User: A phenylalanine in a loop, with an isoleucine beside it, marks this site on a DUF3047 domain-containing protein from unclassified Candidatus Rokubacteria. How does the nanobody meet it?

Target: MSLAVAGLALALTLGAGPSRAVRVDDWASRQAGPLELGGAWRTYPFYERPAFTQPPAVVVDGGRPALRLSTDNESMRLGRALKVDLRQTPRLVWEWKALVLPERGDVRNRRLNDQAARLMVVFEGMRGIAYVWDTSAPVGAETQPDLLEIFQRVLIVVRSGASGVGQWHRQTRDVHADYRRVFGEEPRATNFIGLESHSNDTRSQSAALFGAVYFEPR

Starting nanobody: QVQLVESGGGLVQAGGSLRLSCAASGATSSLFYMTWFRQAPGKEREFVAAVYVNDGSTTYLPSVKGRFTISRDNAKNTVYLQMSSLKPEDTAVYYCGGVNNPVFTSEDDVDYWGQGTQVTVSS

Backbone model:
Amino acid sequence: MSLAVAGLALALTLGAGPSRAVRVDDWASRQAGPLELGGAWRTYPFYERPAFTQPPAVVVDGGRPALRLSTDNESMRLGRALKVDLRQTPRLVWEWKALVLPERGDVRNRRLNDQAARLMVVFEGMRGIAYVWDTSAPVGAETQPDLLEIFQRVLIVVRSGASGVGQWHRQTRDVHADYRRVFGEEPRATNFIGLESHSNDTRSQSAALFGAVYFEPR
Amino acid sequence: QVQLVESGGGLVQAGGSLRLSCAASGATSSLFYMTWFRQAPGKEREFVAAVYVNDGSTTYLPSVKGRFTISRDNAKNTVYLQMSSLKPEDTAVYYCGGVNNPVFTSEDDVDYWGQGTQVTVSS
């Protein structure tokens, strides 16, 4: 189609804020109901026919479109490929609302490592940072729950506990700065962004809403 | 579904070289990693090397770093393990693996396995 270049340029300008922002999703253009998997969003690991207790769904919460993740003794991980140059757009901005905290969830204990919500950033070079709403660990806690040398991820607690459950919160992180701090090197580009909710370690329930997610300039 | 077929194993003298191949077929576009593990007699299966498909990043078991090189031919959906300076302790069945998760942290994350190819290094 001769309009493909113009269409692509328009898609890039539809992000939240200035034309230089990189949108992950804002759910606004999607039909309410079960999220269609196999387009931008898929499970990780990939399952051709995933079975969920409650399928992930686009909802409207007080007029705000959102993705709902809800689990019962299970893990839900949805993600999309997205390359972001963190030299240009290092600020990750997202909105979330925890609905159900997994009972006794604690990022510091592998046997209880469940969270109502995680925002996972995967970088080139087999590294990751996840920003989490934990049940128990204090804000600012950082853990590396996997000790294998294959993929290195650091979980950073940005919210914790029942304070603010049921309310929307806007979070901002300078991912470039976080990467330099935790890994001691210049970040490479992102290559995958994940939204997660977990209750399988605690054998409990979890639920959260994710609003708009995007990267922006400083 | 992804099918993985290894080849290139055999008997080699210590100090020698071998190149293992793993041909992947089926729904290979779902893979984030291709990997090699090995299992020596009486031992648990251990990680050897992995390549992240999207960016070509690699990582290695420390004891093989500098001696083994994992590489991938995207056009042929084939991963290779070039082994050099082989030692008797490298004797094992070598397994190719496919991982459909961008977060690969344990053997349990490997979704597809080949049948294995024997490598025997004689002293």
């Amino acid at each position: 189609m001769s309009l493909a270049v113009a269409g692509l340029a328009l898609a890039l300008t539809l992000g939240a804020g200035p034309s230089r922002a990189v949108r992950v999703d804002d759910w606004a253009s999607r039909q309410a109901g079960p999220l269609e998997l196999g387009g931008a969003w898929r499970t990780y690991p990939f399952y051709e026919r995933p079975a969920f207790t409650q399928p992930p769904a686009v909802v409207v919460d007080g007029g705000r479109p959102a993705l709902r993740l809800s689990t019962d003794n299970e893990s839900m991980r949805l993600g999309r490929a997205l390359k972001v140059d963190l030299r240009q757009t290092p600020r990750l901005v997202w909105e979330w609302k925890a609905l159900v905290l997994p009972e006794r969830g604690d990022v510091r204990n592998r046997r209880l490592n469940d969270q109502a919500a995680r925002l996972m950033v995967v970088f080139e070079g087999m590294r990751g940072i996840a920003y989490v709403w934990d049940t128990s660990a204090p804000v600012g806690a950082e853990t590396q729950p996997d000790l294998l040398e294959i993929f290195q991820r650091v979980l950073i607690v940005v919210r914790s506990g029942a304070s603010g459950v049921g309310q929307w919160h806007r979070q901002t992180r300078d991912v470039h700065a976080d990467y330099r701090r935790v890994f001691g090197e210049e970040p490479r580009a992102t290559n995958f962004i994940g939204l997660e909710s977990h209750s399988n370690d605690t054998r409990s329930q979890s639920a959260a809403l994710f609003g708009a997610v995007y990267f922006e300039p400083r | 579904q992804v099918q993985l077929v290894e080849s290139g194993g055999g008997l080699v003298q210590a100090g020698g070289s071998l190149r293992l191949s793993c041909a992947a077929s089926g729904a290979t576009s779902s893979l984030f990693y291709m990997t090699w593990f090995r299992q020596a007699p009486g031992k648990e299966r251990e990680f050897v090397a992995a390549v992240y498909v999207n960016d070509g990043s690699t990582t290695y078991l420390p004891s093989v770093k500098g001696r083994f090189t994992i590489s991938r031919d995207n056009a042929k959906n084939t991963v290779y393990l070039q082994m050099s300076s082989l030692k008797p302790e490298d004797t094992a069945v070598y397994y190719c693996g496919g991982v459909n998760n961008p977060v690969f942290t344990s053997e349990d994350d490997v979704d597809y396995w080949g049948q294995g190819t024997q490598v025997t290094v004689s002293s």

Reply: That residue is the target's Phe151, numbering each chain sequentially rather than by an antibody scheme. In the binder's CDR3, Val103 rests against it and Phe104 pairs with its backbone, while CDR2 lies by target Met126 and Asn191. All structures and effects on binding here are computed predictions, not measurements.

User: What does S57N/F104L do, in CDR2 and CDR3?

Reply: It ranks far worse than the start, which remains the working design. Leu104 keeps the phenylalanine's contacts with target Ile150 and Phe151, but Asn57 loses the serine's hydrogen bond to target Gly125 and its contact with Met126. That suggests position 57 is responsible, though the mutations are not separated.

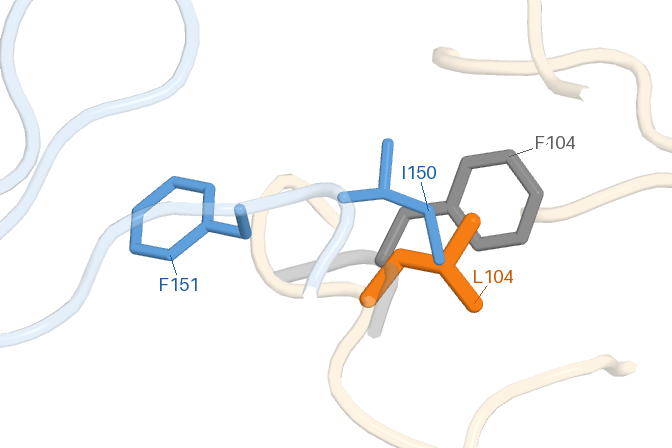
F104L beside target Ile150 and Phe151, with the old side chain gray, the new one orange and target residues blue. Here and below, any dashes link polar atoms that lie close in one sampled model; a bond that most other predictions lack is treated as absent in the text.

User: And Y52F/E107A, in the same loops?

Reply: This variant ranks better and becomes the working design. Without its hydroxyl, residue 52 gives up a hydrogen bond to target Asn191 and leaves Met126, lying against Asn191 and Phe192. A plain ring may suit that aromatic neighbour. Position 107 has no lasting contact either way, but could still contribute.

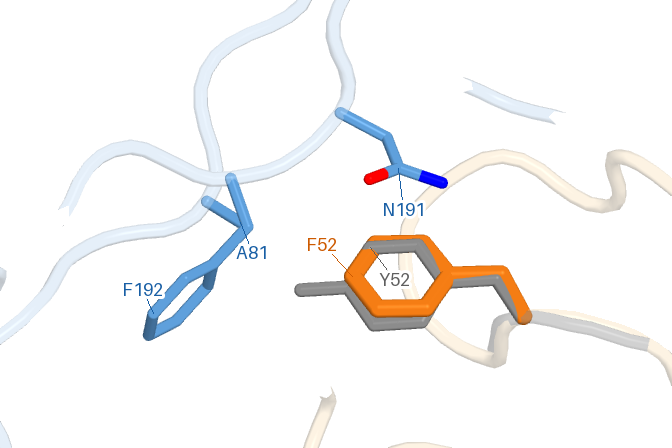
Y52F near target Ala81, Asn191 and Phe192, with the old binder overlaid on the new pose.

User: What about F52W/T58A in CDR2?

Reply: The ranking hardly moves, so neither is kept. Trp52 meets target Asn191 and Phe192 as phenylalanine does. Residue 58 bonds to target Arg188 through its backbone, which alanine also supplies.

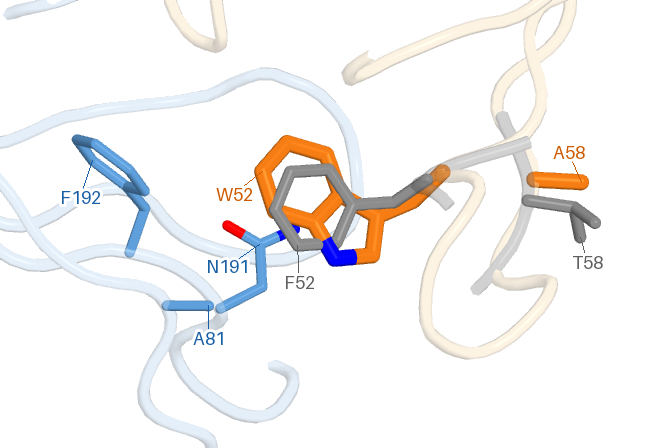
F52W/T58A with target Ala81, Asn191 and Phe192.

User: How does V103I/T105Y/S106M fare in CDR3?

Reply: It ranks better, and all three are carried forward. Where valine meets only target Phe151, the longer Ile103 also reaches Tyr44, Met120 and Val122. Tyr105 replaces a glancing threonine, lying against target Glu149 and Phe151 and pairing with the Ile150 backbone. Residue 106 just grazes target Ile150 in both forms. Fuller hydrophobic packing at 103 and 105 is the likely explanation.

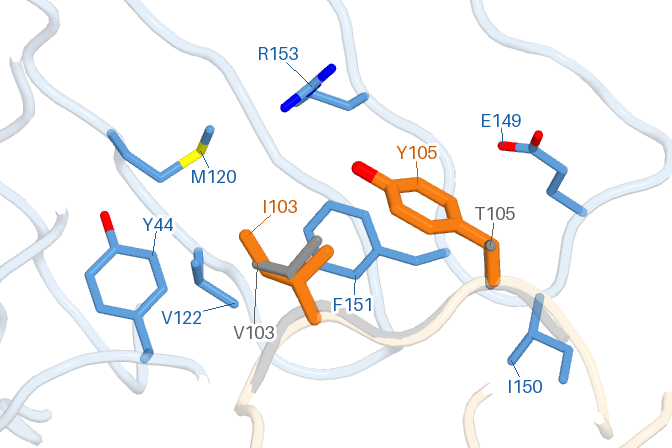
V103I/T105Y among target Tyr44, Met120, Val122, Glu149, Ile150 and Phe151.

User: What happens with S57H/P102F/Y105I?

Reply: The variant ranks far worse and is dropped. It has no reliably predicted placement, so its contacts are unknown. In the working design, Ser57 touches target Glu124 and Pro102 sits against target Tyr44 and Phe192. Added bulk at either position, lost proline rigidity or the missing Tyr105 ring could each matter.

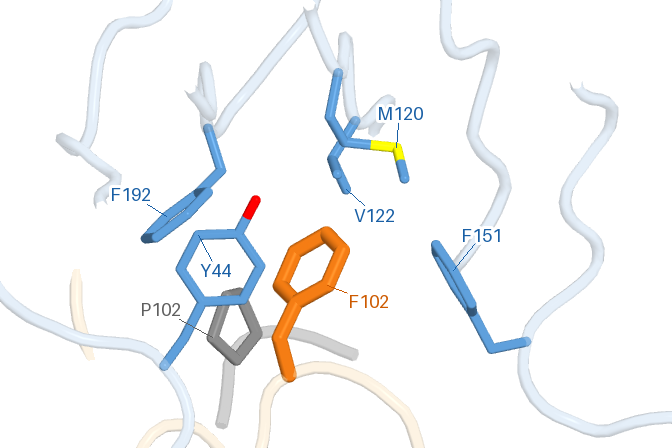
P102F with target Tyr44, Met120, Val122, Phe151 and Phe192.

User: And S30G/F52Y/N101S, one in each CDR?

Reply: Far worse in rank, leaving the working design unchanged. Gly30 only brushes target Phe46, where serine makes firm contact. Tyr52 hydrogen-bonds to the backbone of target Asn191 but loses Ala81 and Phe192, while Ser101 still touches target Pro45. The new bond apparently does not repay the lost packing.

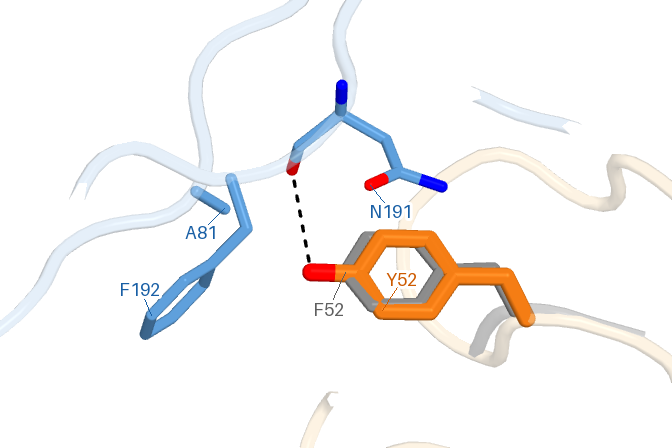
F52Y beside target Ala81, Asn191 and Phe192.

User: What comes of S29D/T58I, in CDR1 and CDR2?

Reply: It ranks about the same and is not adopted. Both positions bond through their backbones, to target Arg42 and Arg188 respectively, and those bonds survive the new side chains.

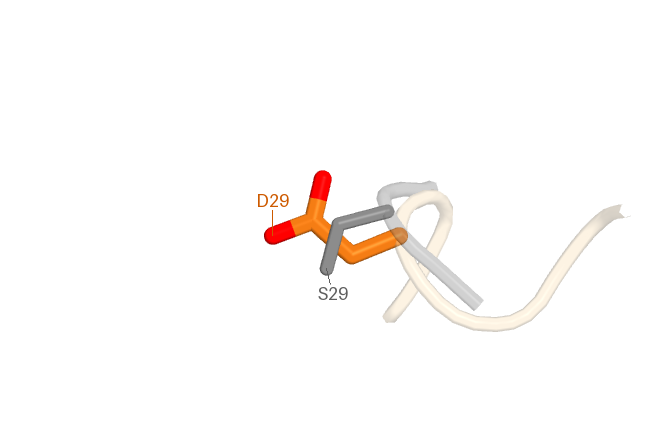
S29D, with no target residue near enough to draw.

User: How about T58H/N101D/Y105T?

Reply: This one ranks far worse and is set aside. His58 keeps the backbone bond, and Asp101 keeps target Pro45 while adding a salt bridge to Arg77. Thr105, however, retains only target Glu149, losing Phe151 and the backbone bond to Ile150. Removing the tyrosine is a plausible cause.

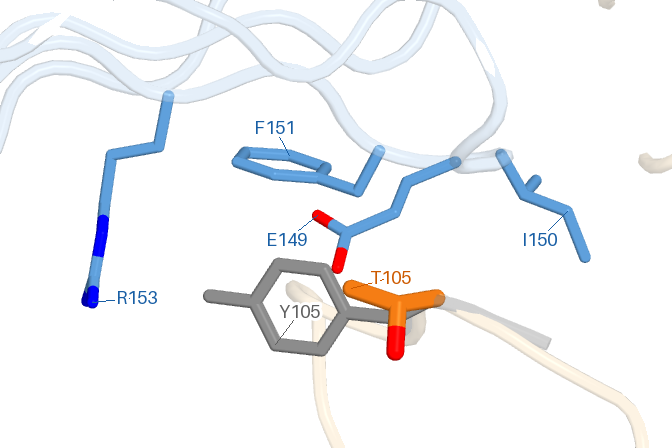
Y105T by target Glu149, Ile150, Phe151 and Arg153.

User: What does S57N/N100W give?

Reply: A far worse rank, so it is discarded. Asn100 in CDR3 normally pairs backbones with target Phe46, and Ser57 touches target Glu124. Larger residues may crowd these spots, but the modelled pose is too uncertain to tell.

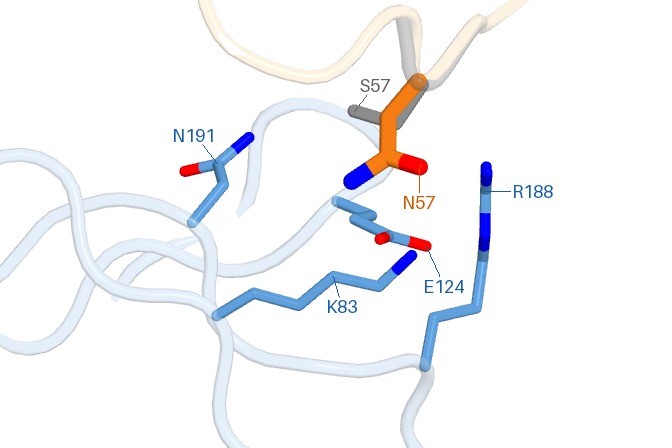
S57N overlaid on the earlier design's pose, near target Lys83, Glu124, Arg188 and Asn191.

User: And F52S/S57H, both in CDR2?

Reply: The pair ranks far worse and is not kept. Ser52 loses the ring's contacts with target Ala81, Asn191 and Phe192, merely skimming Met126. Residue 57 moves from target Glu124 to Gly125, and the whole binder shifts, breaking Ser29's bond to target Arg42. Losing a ring while adding bulk nearby probably unseats CDR2.

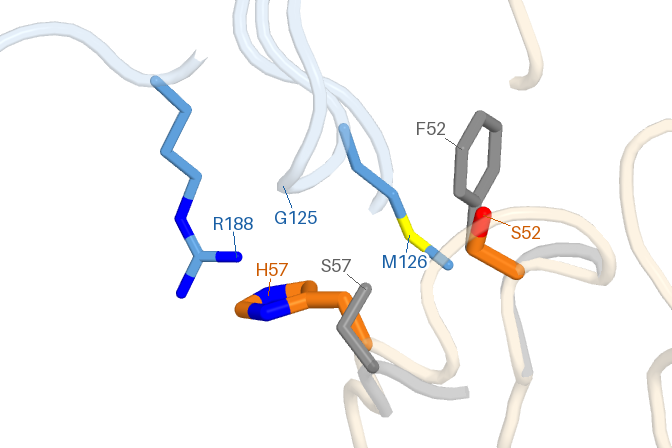
F52S/S57H with target Gly125, Met126 and Arg188, the old binder overlaid on the new pose.

User: Where does F52I/I103W/Y105V land?

Reply: It ranks far worse than the working design, which stays. No dependable pose emerges. Two interface rings become branched aliphatic side chains, and tryptophan may be too large for Ile103's place by target Met120 and Val122, but these effects cannot be untangled.

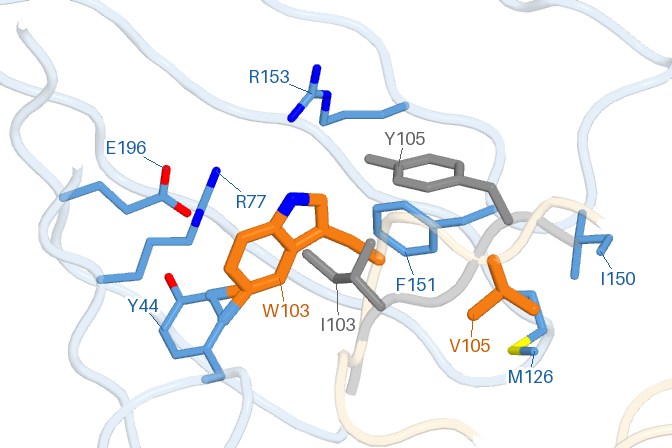
I103W/Y105V with target residues including Tyr44, Met126, Ile150 and Phe151.

User: What about S30R/L31F/T58W, in CDR1 and CDR2?

Reply: It ranks roughly level and is not carried on. Arg30 keeps target Phe46, adding a salt bridge to Glu48 and a backbone bond to Arg42. Trp58 adds packing against target Arg188, and residue 31 stays off the interface. The contacts do not explain why these additions bring no gain.

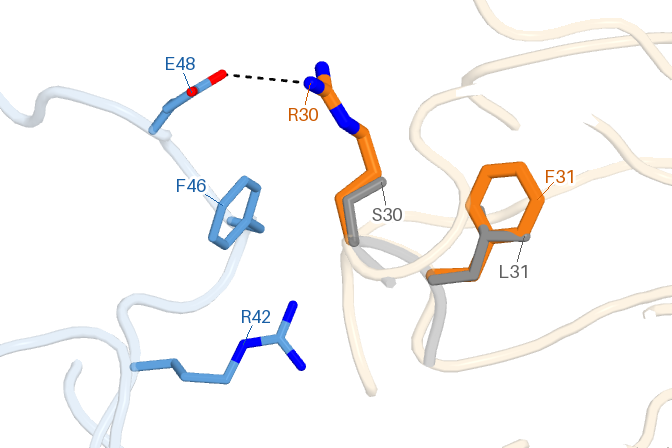
S30R/L31F near target Arg42, Phe46 and Glu48.

User: And D55T/M106S/D109G, in CDR2 and CDR3?

Reply: That ranks better, making it the working design. Asp55 sits near target Glu124, a like charge, whereas neutral Thr55 touches and hydrogen-bonds to target Asn191. Binder Ser57 also gains a bond to Asn191, though Ile103 loses target Tyr44. Residue 106 still only grazes the target and 109 has no steady contact, so relieved repulsion and the new bonds are the likeliest reasons.

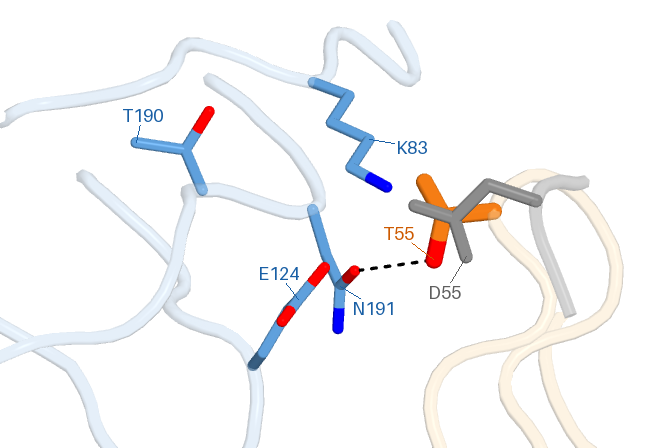
D55T among target Lys83, Glu124, Thr190 and Asn191.

User: How does N101F/Y105S do in CDR3?

Reply: It ranks far worse and is dropped. The binder cannot be placed with confidence. Serine lacks the ring that covers target Glu149 and Phe151, and phenylalanine may not fit where Asn101 meets target Pro45.

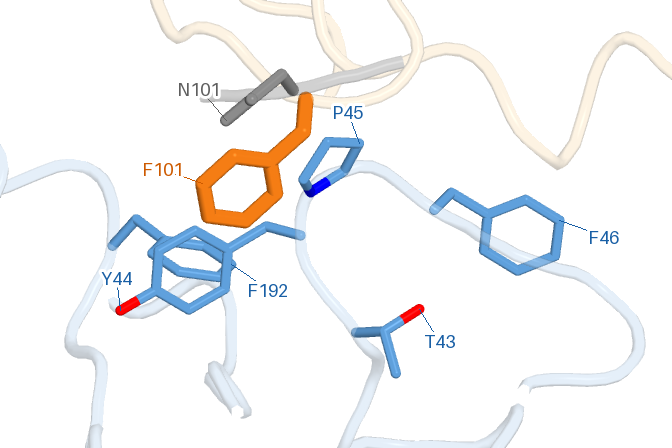
N101F overlaid on the earlier design's pose, near target Tyr44, Pro45, Phe46 and Phe192.

User: Which design is best overall, and what does this target want?

Reply: The best carries Y52F/D55T/V103I/T105Y/E107A/D109G. It ranks far better than the start, with a confidently predicted interface.

Final nanobody: QVQLVESGGGLVQAGGSLRLSCAASGATSSLFYMTWFRQAPGKEREFVAAVFVNTGSTTYLPSVKGRFTISRDNAKNTVYLQMSSLKPEDTAVYYCGGVNNPIFYSADGVDYWGQGTQVTVSS

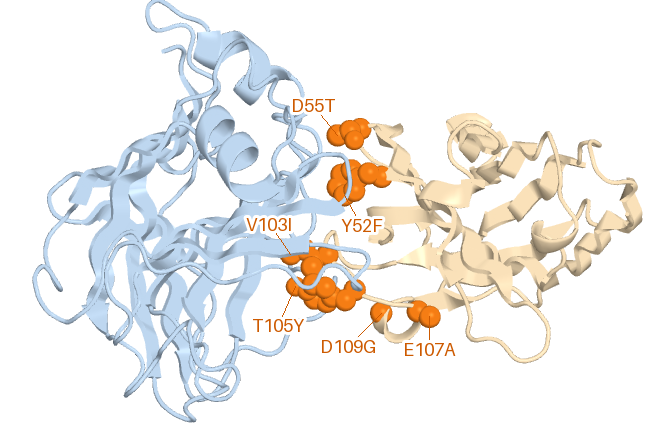
The whole final complex, with the target pale blue, the binder pale orange and side chains that differ from the start as orange spheres.

The predictions favor a largely hydrophobic CDR3 around target Ile150 and Phe151. Binder Pro102 lies against target Tyr44 and Phe192, a medium-sized branched residue at 103 reaches target Met120 and Val122, and Phe104 and Tyr105 combine ring packing with backbone hydrogen bonds. In CDR2 they favor phenylalanine or tryptophan at 52, and small, neutral hydrogen-bonding residues at 55 and 57 facing target Asn191. Binder positions 29 and 58 work through their backbones and seem tolerant.

Because the mutations come in groups, the cautions are inferences. The predictions argue against negative charge near target Glu124, enlarging binder Ser57, removing the rings at 52 or 105, and trading that packing for an extra salt bridge or hydrogen bond.